The target was a c-type cytochrome from Betaproteobacteria.

Target sequence: MLHRFKQGLAVSILLAVSGSVLAQQLPQLKPEEATRYRKAGYAFANRNMLKIKAMLDGSLPYNKDQVLAAATVINSTVNSGMGALYLPGTEKDIGSEKTRLKPEFFTQPDKVKEVAGACRTAGSKLATAAASSNQAQVRVAFDDMGKAGKGCHDAFRKD

Starting minibinder sequence: EDDEDELYEKLFEFMEKYLDEYKASPKVRKIVEKNFKMMLKANADDVSIEEFFLFIKMLIITQVLSEK

Predicted structure:
């Protein structure tokens, strides 16, 4: 059956249908889900930072494959497009999801771009260093990743 | 061993289901599948299935939206 949709009506119906098609093709991201996904991404990134730190500090034996795996997850988190998860209003607690996001995140887009960019660059350097088998290079990149993350937290995370 | 293989298959099936639902491009699929393997290597012993799955969904959603 054709909705028929013969062509001539299409302009007005296309605008409505285009909105509907986008909604059907991509599940709507609710603010509570956005906060939950954001927290999950950063929780995994933090876990993997702690694993790399333990291997660099000698608490665990250094294992290149484990460092590369952890660094890949960290890099993918910070380079995944996390900005899509910062829906308006997600600086407030929503349902059961608590957030530590400062409201300034939404009023200071140039600062957000700066600190997020530093995190993306540091994540890429960490993954490259991890792939190189050069432990000294991993240490430098790990420290840079920690500094970039601290810069983001200091700017936009509540105490 | 057999339990780990069964867990791997379940997690892989869930990942493929969400990639299909979001109509992920071949590029996004490759990135997500690589991360799936790395997360199993790095985190399988210290995360729950629910946490793993939540991260996979996060990664698919952000990668698909970033391509737009």
């Amino acid at each position: 059956m054709l909705h028929r949709f013969k062509q001539g009506l299409a302009v007005s119906i296309l605008l409505a249908v285009s909105g509907s098609v986008l909604a059907q093709q991509l599940p709507q991201l609710k603010p509570e889900e956005a906060t939950r996904y954001r927290k999950a991404g950063y929780a995994f990134a933090n876990r993997n930072m702690l694993k790399i730190k333990a291997m660099l500090d000698g608490s665990l034996p250094y294992n290149k494959d484990q460092v590369l795996a952890a660094a890949t997850v960290i890099n993918s988190t910070v380079n995944s497009g996390m900005g899509a998860l910062y829906l308006p209003g997600t600086e407030k607690d929503i349902g059961s999801e608590k957030t530590r996001l400062k409201p300034e995140f939404f009023t200071q887009p140039d600062k957000v771009k700066e600190v997020a960019g530093a995190c993306r660059t540091a994540g890429s350097k960490l993954a490259t260093a991890a792939a190189s088998s050069n432990q000294a290079q991993v240490r430098v990149a790990f420290d840079d990743m920690g500094k970039a993350g601290k810069g983001c937290h200091d700017a936009f995370r509540k105490d | 061993e057999d339990d780990e293989d069964e867990l791997y298959e379940k997690l892989f099936e869930f990942m493929e289901k969400y990639l299909d639902e979001y109509k992920a491009s071949p590029k996004v699929r490759k990135i997500v599948e690589k991360n799936f393997k790395m997360m199993l290597k790095a985190n399988a012993d210290d995360v729950s299935i629910e946490e793993f799955f939540l991260f996979i969904k996060m990664l698919i959603i952000t990668q698909v939206l970033s391509e737009k």

All structures and binding outcomes described here were computed rather than measured.

In the first step, the E51->R/L54->K substitutions were predicted to reduce affinity for the target. Binder E51, in helix 3, had formed a salt bridge with target R47, and arginine replaced that attraction with a nearby like charge. Binder L54 had rested against target R36, Y37 and A40, whereas lysine no longer reached Y37. Added positive charge probably suited this arginine-bearing surface poorly, although the two substitutions were not separated.

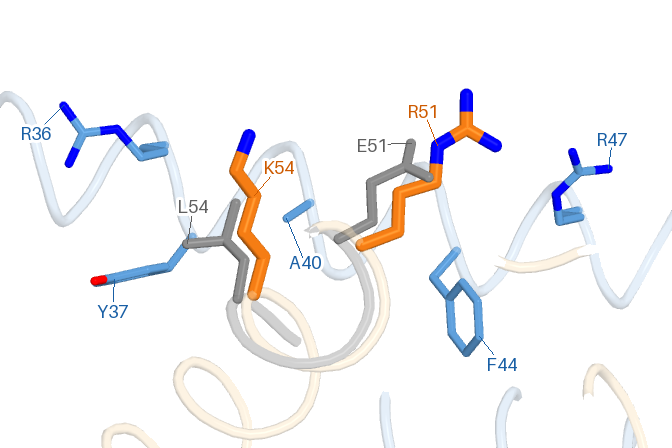
Binder E51->R/L54->K beside target R36, Y37, A40 and R47, with old side chains in gray, new ones in orange and target residues in blue. Dashes in these pictures mark polar contacts in a single prediction; a bond that most other predictions lack is treated as absent in the text.

Next, A42->L/L59->V was evaluated, and the resulting design was modelled as a looser binder than the running best, still the starting design. In binder helix 2, L42 kept alanine's contact with target A69 but lost the backbone hydrogen bond to target K51. Neighbouring binder N43 also released target F44 and N48, suggesting that the extra bulk disturbed a close fit. In helix 3, V59 lost leucine's faint contact with target S76 and S80.

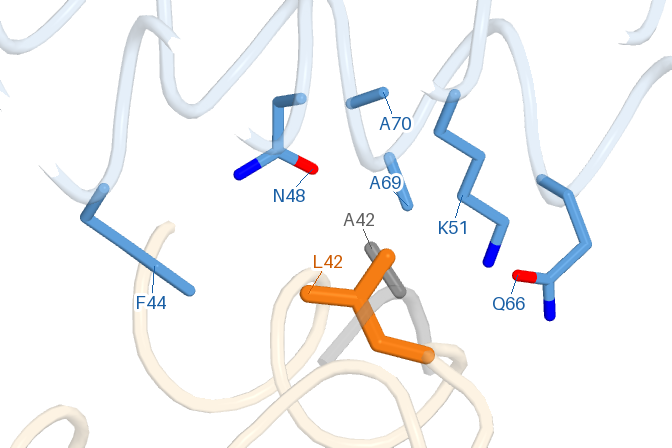
Binder A42->L among target N48, K51, Q66 and A69.

In models of the complex, the T62->R/Q63->K variant was predicted to bind less favorably than the running best. Binder T62, late in helix 3, had hydrogen-bonded to the side chain and backbone of target S80 while touching G81, M82 and L85. Arginine retained only contact with S80 and G81, and binder K63 merely grazed target N79. Long, charged side chains may have been hard to accommodate where the helix lay close to the target.

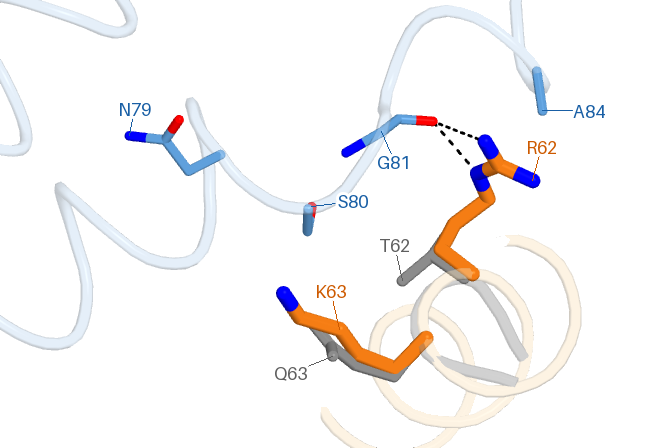
Binder T62->R/Q63->K near target N79, S80 and G81, with the old binder laid onto the new pose.

In the T62->A/L65->A variant, the computed interaction with the target was roughly preserved, and the running best was retained. Binder A62 gave up threonine's hydrogen bonds but stayed against target S80 and G81, while binder position 65 moved from target A84 to L26. New contacts, including binder F55 with target T77, may have compensated. The threonine's hydrogen bonds thus seemed dispensable.

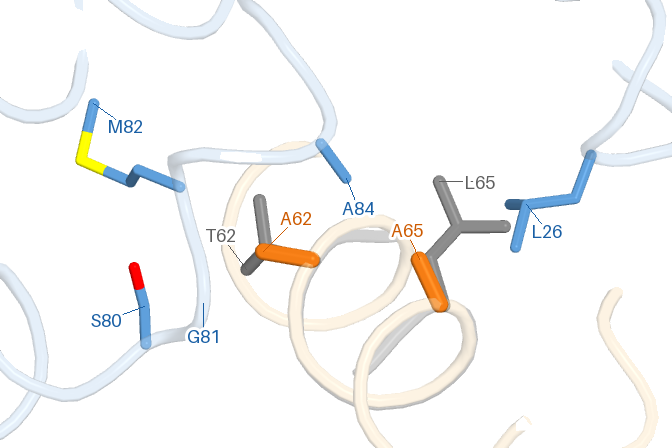
Binder T62->A/L65->A with target L26, S80, G81 and A84, the old binder being superimposed on the new pose.

A42->K/V47->S appeared detrimental to predicted binding. The pose shifted, and binder K42 only brushed target D65, having lost alanine's contacts with target K51 and A69. In the loop preceding binder helix 3, S47 kept valine's contact with target R47 but not with F44. Either a long side chain at binder position 42 or reduced cover for the target's aromatic ring could have been responsible.

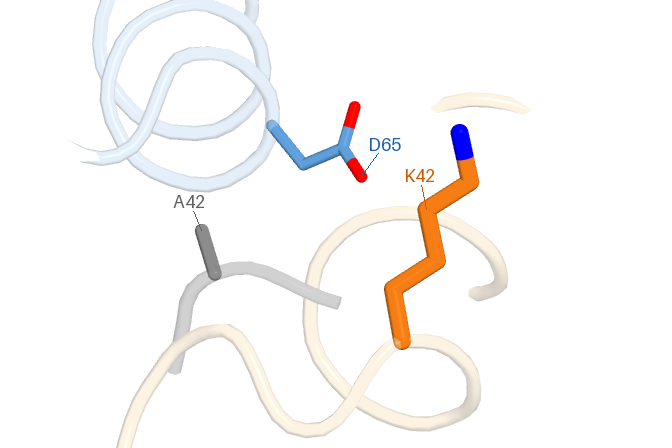
Binder A42->K near target D65, with the old binder overlaid on the new pose.

The T62->H/Q63->N variant was expected to show weaker binding than the running best. Binder H62 kept a hydrogen bond to target S80 and threonine's other neighbours, but lost the bond to the S80 backbone. Binder N63 remained at the margin of the interface. Binder M58 came away from target M82 and L85, possibly because the histidine ring crowded the same patch.

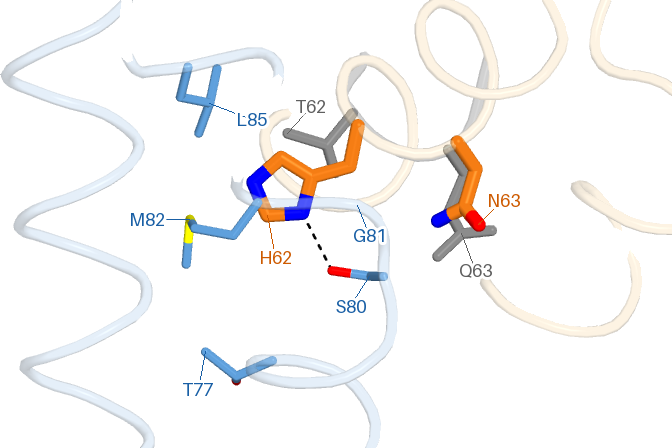
Binder T62->H/Q63->N beside target S80, G81, M82 and L85, with the old binder placed on the new pose.

The K23->L/M39->F substitutions were predicted to reduce affinity sharply. The variant could not be placed reliably on the target, so its contacts were unknown. Binder K23, in a loop, had scarcely reached target Q25, whereas M39, in helix 2, had sat against target F44 and V73. A rigid ring may not have fitted where flexible methionine did, but this was not tested alone.

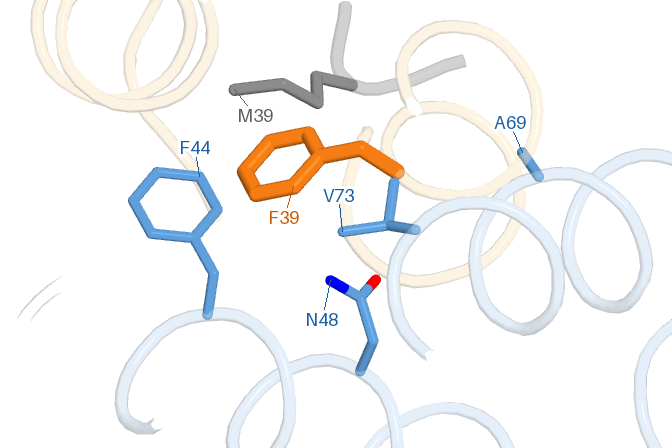
Binder M39->F near target F44 and V73, with the variant laid onto the earlier design's pose.

When F55->D/T62->E was evaluated, the result was a far looser predicted binder than the running best. Again, no trustworthy binding arrangement emerged. Binder F55, in helix 3, had covered target G41, F44 and V73, a nonpolar patch with little to offer a carboxylate. The cost of burying charge there, or at binder position 62 against target M82 and L85, was a plausible cause.

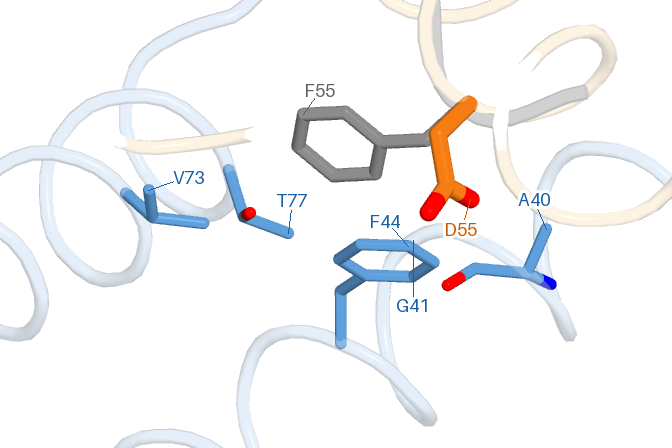
Binder F55->D near target G41, F44 and V73, with the variant superimposed on the earlier design's pose.

The A42->L/L54->N variant was computed to bind less favorably than the running best. This time binder L42 kept the backbone hydrogen bond to target K51 and touched both A69 and A70, although binder N43 again left target F44. Binder N54 made only glancing contact with target R36, Y37 and A40, where leucine had fitted closely. Lost nonpolar contact at position 54 may have added to any cost of enlarging position 42.

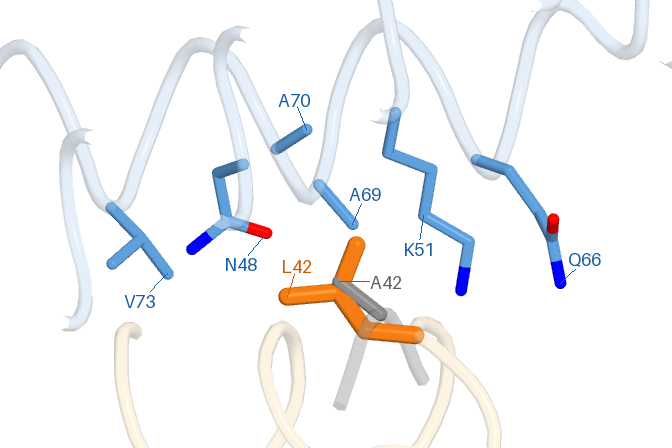
Binder A42->L beside target K51, A69 and A70.

In the L59->E variant, the modelled interaction was essentially preserved, and the substitution was not carried forward. Binder L59 had only skirted target S76 and S80, whereas glutamate hydrogen-bonded to S76, and binder Q63 settled against S80. The new bond may simply have repaid the cost of drawing a charged group away from water.

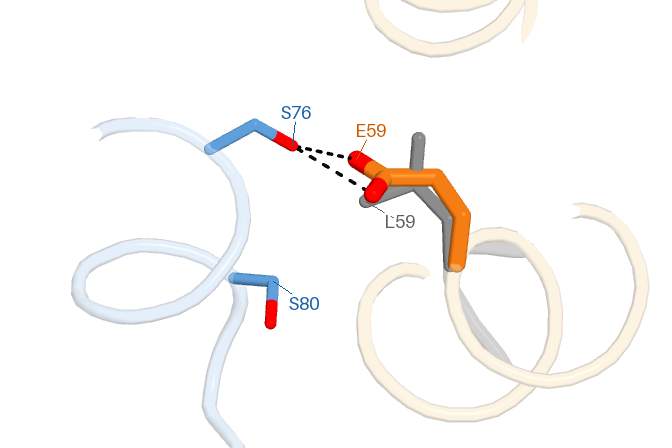
Binder L59->E beside target S76 and S80.

E51->S/L59->V appeared unfavorable for computed binding. Binder S51 touched target F44 but could not replace glutamate's salt bridge to target R47, and binder V47 also lost contact with that arginine. Binder V59 again had no persistent partner. Weaker engagement of target R47 was a likely contributor, as in the first step, although the valine could not be excluded.

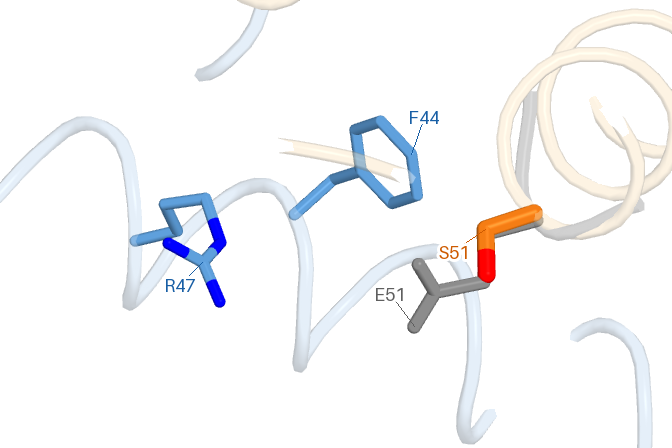
Binder E51->S near target F44 and R47.

The F55->Y/T62->S variant was expected to bind more strongly than the running best, and it replaced the starting design. Binder Y55 kept the ring's contacts with target G41 and F44, exchanged V73 for T77, and hydrogen-bonded to T77. Binder S62 rested against target S80 without threonine's hydrogen bonds, and binder F52 gained contact with target F44. Tyrosine plausibly suited a nonpolar patch with a hydroxyl at its edge, but its contribution was not isolated from that of the smaller serine.

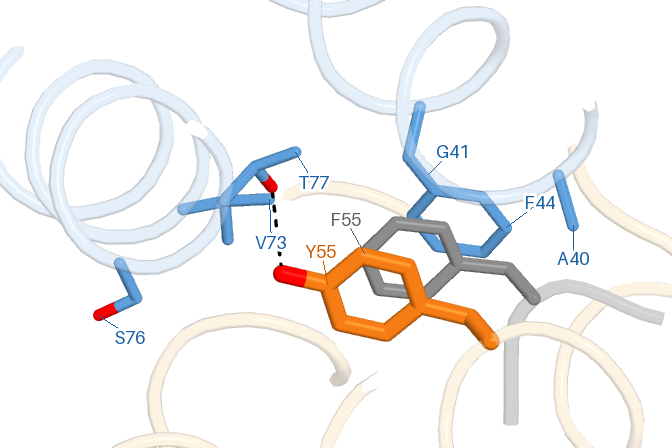
Binder F55->Y among target G41, F44, V73 and T77.

The Y22->L/K57->E substitutions were approximately neutral with respect to predicted affinity and were not kept. The pose shifted, and position 22, in binder helix 1, moved from target P27 to A23 and L26. In binder helix 3, E57 lay against target Y37 as lysine had. Tolerance of this charge reversal suggested that the contact relied mainly on the aliphatic part of the side chain.

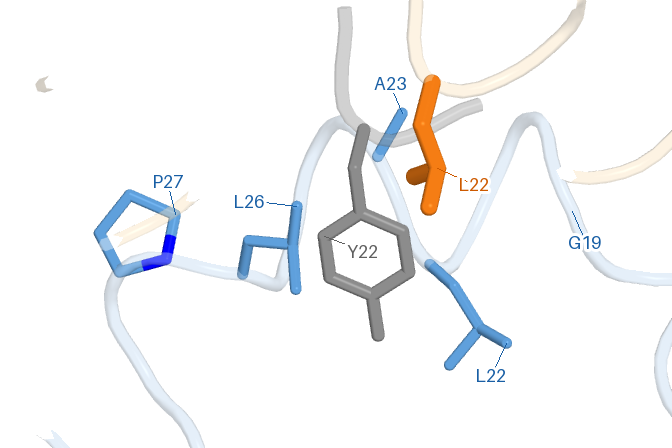
Binder Y22->L near target A23, L26 and P27.

Evaluation of D45->H/V47->Y gave a tighter predicted binder, which became the running best. Binder loop position 45 had no lasting target contact as either residue. Binder Y47 kept valine's contacts with target F44 and R47 and added a hydrogen bond to the backbone of target A43. Target R47 also changed salt-bridge partners, from binder E51 to D46. The contacts pointed to the tyrosine's longer reach, though an indirect effect of histidine remained possible.

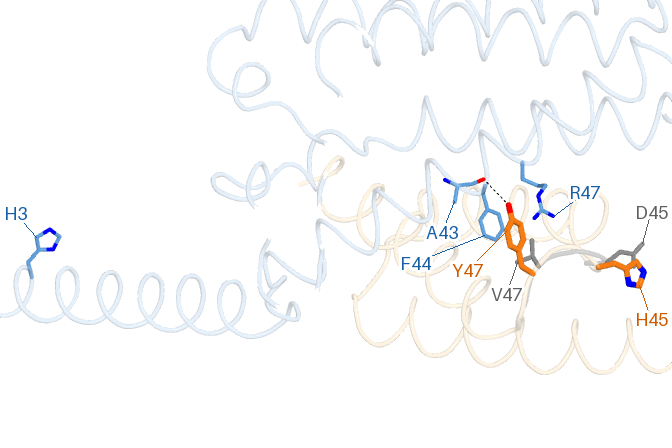
Binder D45->H/V47->Y with target H3, A43, F44 and R47.

In complex with the target, the N43->Q/S62->I variant was predicted to bind far less favorably than the running best. Binder Q43 kept the hydrogen bond to target N48 and reached A69, while binder I62 traded target G81 for L85 and stayed against S80. Along binder helix 2, however, N35 lost contact with target S76, M39 with F44, and K41 with Q66. The larger side chains may have unseated the helices, but the contacts did not fully explain so large a loss.

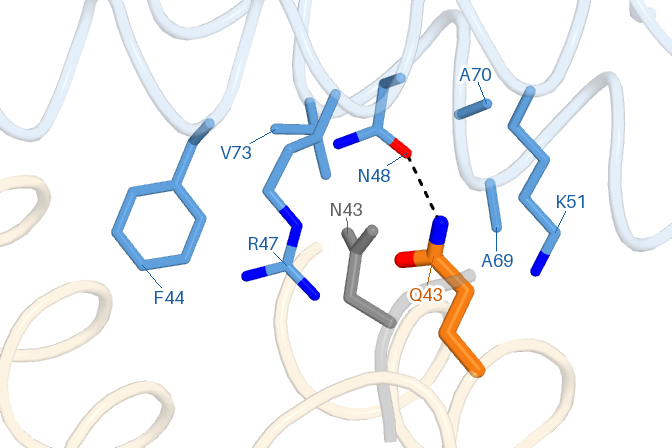
Binder N43->Q among target F44, N48, K51 and A69.

In the K57->Y/Q63->M variant, the computed interaction was greatly weakened. Binder Y57 still touched target Y37, and binder M63 stayed against target S80 while gaining a backbone-to-backbone hydrogen bond with it. Elsewhere, binder D46 lost its salt bridge to target R47, and binder N35 left target S76. These distant losses may have mattered, since the local contacts offered no explanation.

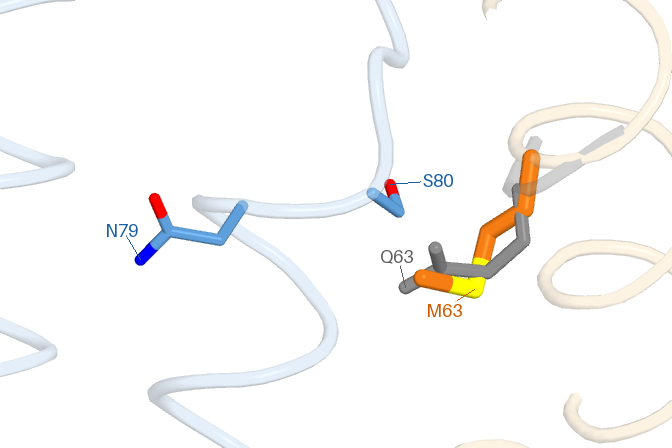
Binder Q63->M beside target N79 and S80, with the old binder laid onto the new pose.

Q63->F appeared beneficial to predicted binding and was carried into the running best. Binder glutamine had contacted only target S80, whereas phenylalanine lay across N79 and S80 and formed a backbone-to-backbone hydrogen bond with S80. Binder S66 also bonded to the S80 backbone, and binder M58 regained target L85. Methionine had made the same backbone bond at position 63, so the broad ring may have been what seated this end of helix 3 better.

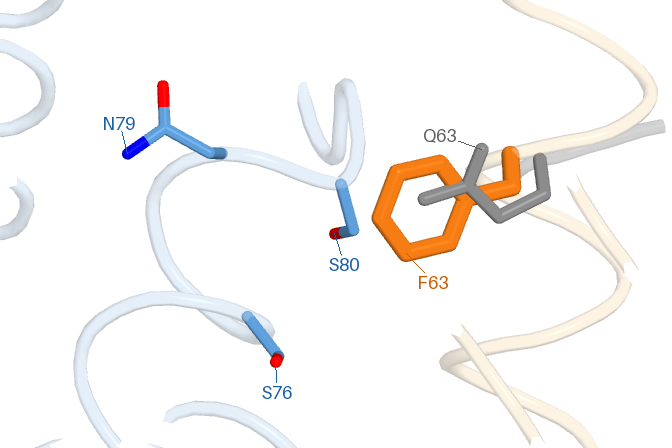
Binder Q63->F beside target S76, N79 and S80.

The K57->M/M58->F variant was expected to show weaker binding than the running best. Binder M57 remained against target Y37. Binder F58 kept methionine's contacts with target Y37, G41, M82 and L85 and added R38, T77 and S80. However, binder Y55 lost its close fit against target T77, and binder L59 left target S76. The ring may have gained its contacts by displacing neighbours in an already filled site.

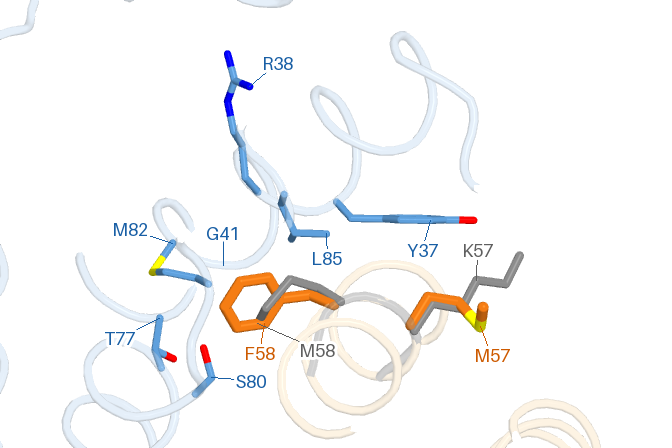
Binder K57->M/M58->F with target Y37, R38, G41, T77, M82 and L85.

The Y47->A substitution was predicted to reduce affinity, and the running best was retained. Binder A47 still touched target F44 but lost the hydrogen bond to target A43 and the contact with target R47. That arginine's salt bridge reverted from binder D46 to E51. Made alone, this substitution showed that the tyrosine contributed in the model, presumably by both covering the surface and reaching the target backbone.

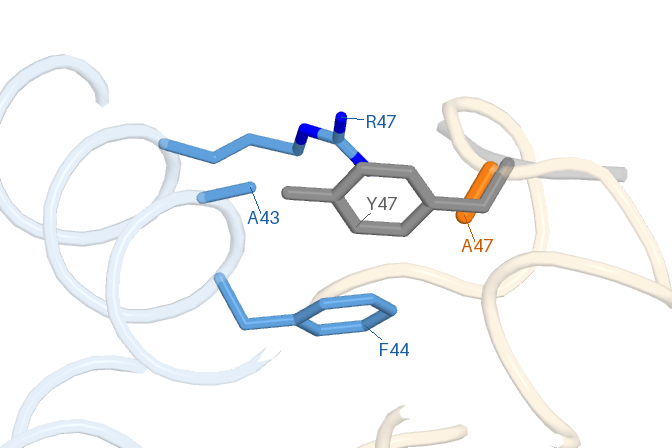
Binder Y47->A near target A43, F44 and R47.

The best design overall carried D45->H/V47->Y/F55->Y/T62->S/Q63->F. It was predicted to bind far better than the starting design, with a confidently modelled interface.

Final minibinder sequence: EDDEDELYEKLFEFMEKYLDEYKASPKVRKIVEKNFKMMLKANAHDYSIEEFFLYIKMLIISFVLSEK

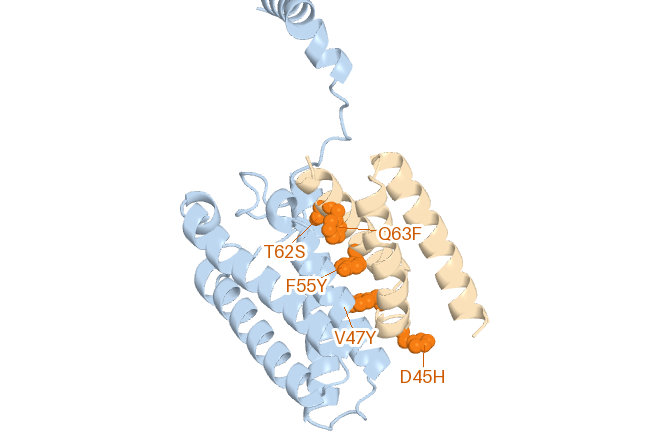
The whole final complex, with the target in pale blue, the binder in pale orange and side chains that differ from the start as orange spheres.

Taken together, the predictions favored a binder that covered the target's helical face through helices 2 and 3 and the loop between them. Around target F44, they favored tyrosines at binder positions 47 and 55, with rings on the nonpolar surface and hydrogen bonds to target A43 and T77. Near target N79 and S80, they favored phenylalanine at binder position 63 and a small residue, such as serine, at 62. The preferred designs also kept binder M39 and M58 as flexible nonpolar contacts, L54 against target R36 and Y37, a small A42 against target A69, N43 bonded to target N48, and acidic residues at 46 and 51 near target R47 and K51. Binder positions 22, 57, 59 and 65 tolerated some change.

The predictions disfavored positive charge facing target R47, a carboxylate at binder position 55, polar replacements for binder L54, and larger side chains at binder positions 39, 42, 58 and 62. These cautions rested on paired substitutions and were therefore less certain than the preferences for binder Y47 and F63, each of which was tested alone.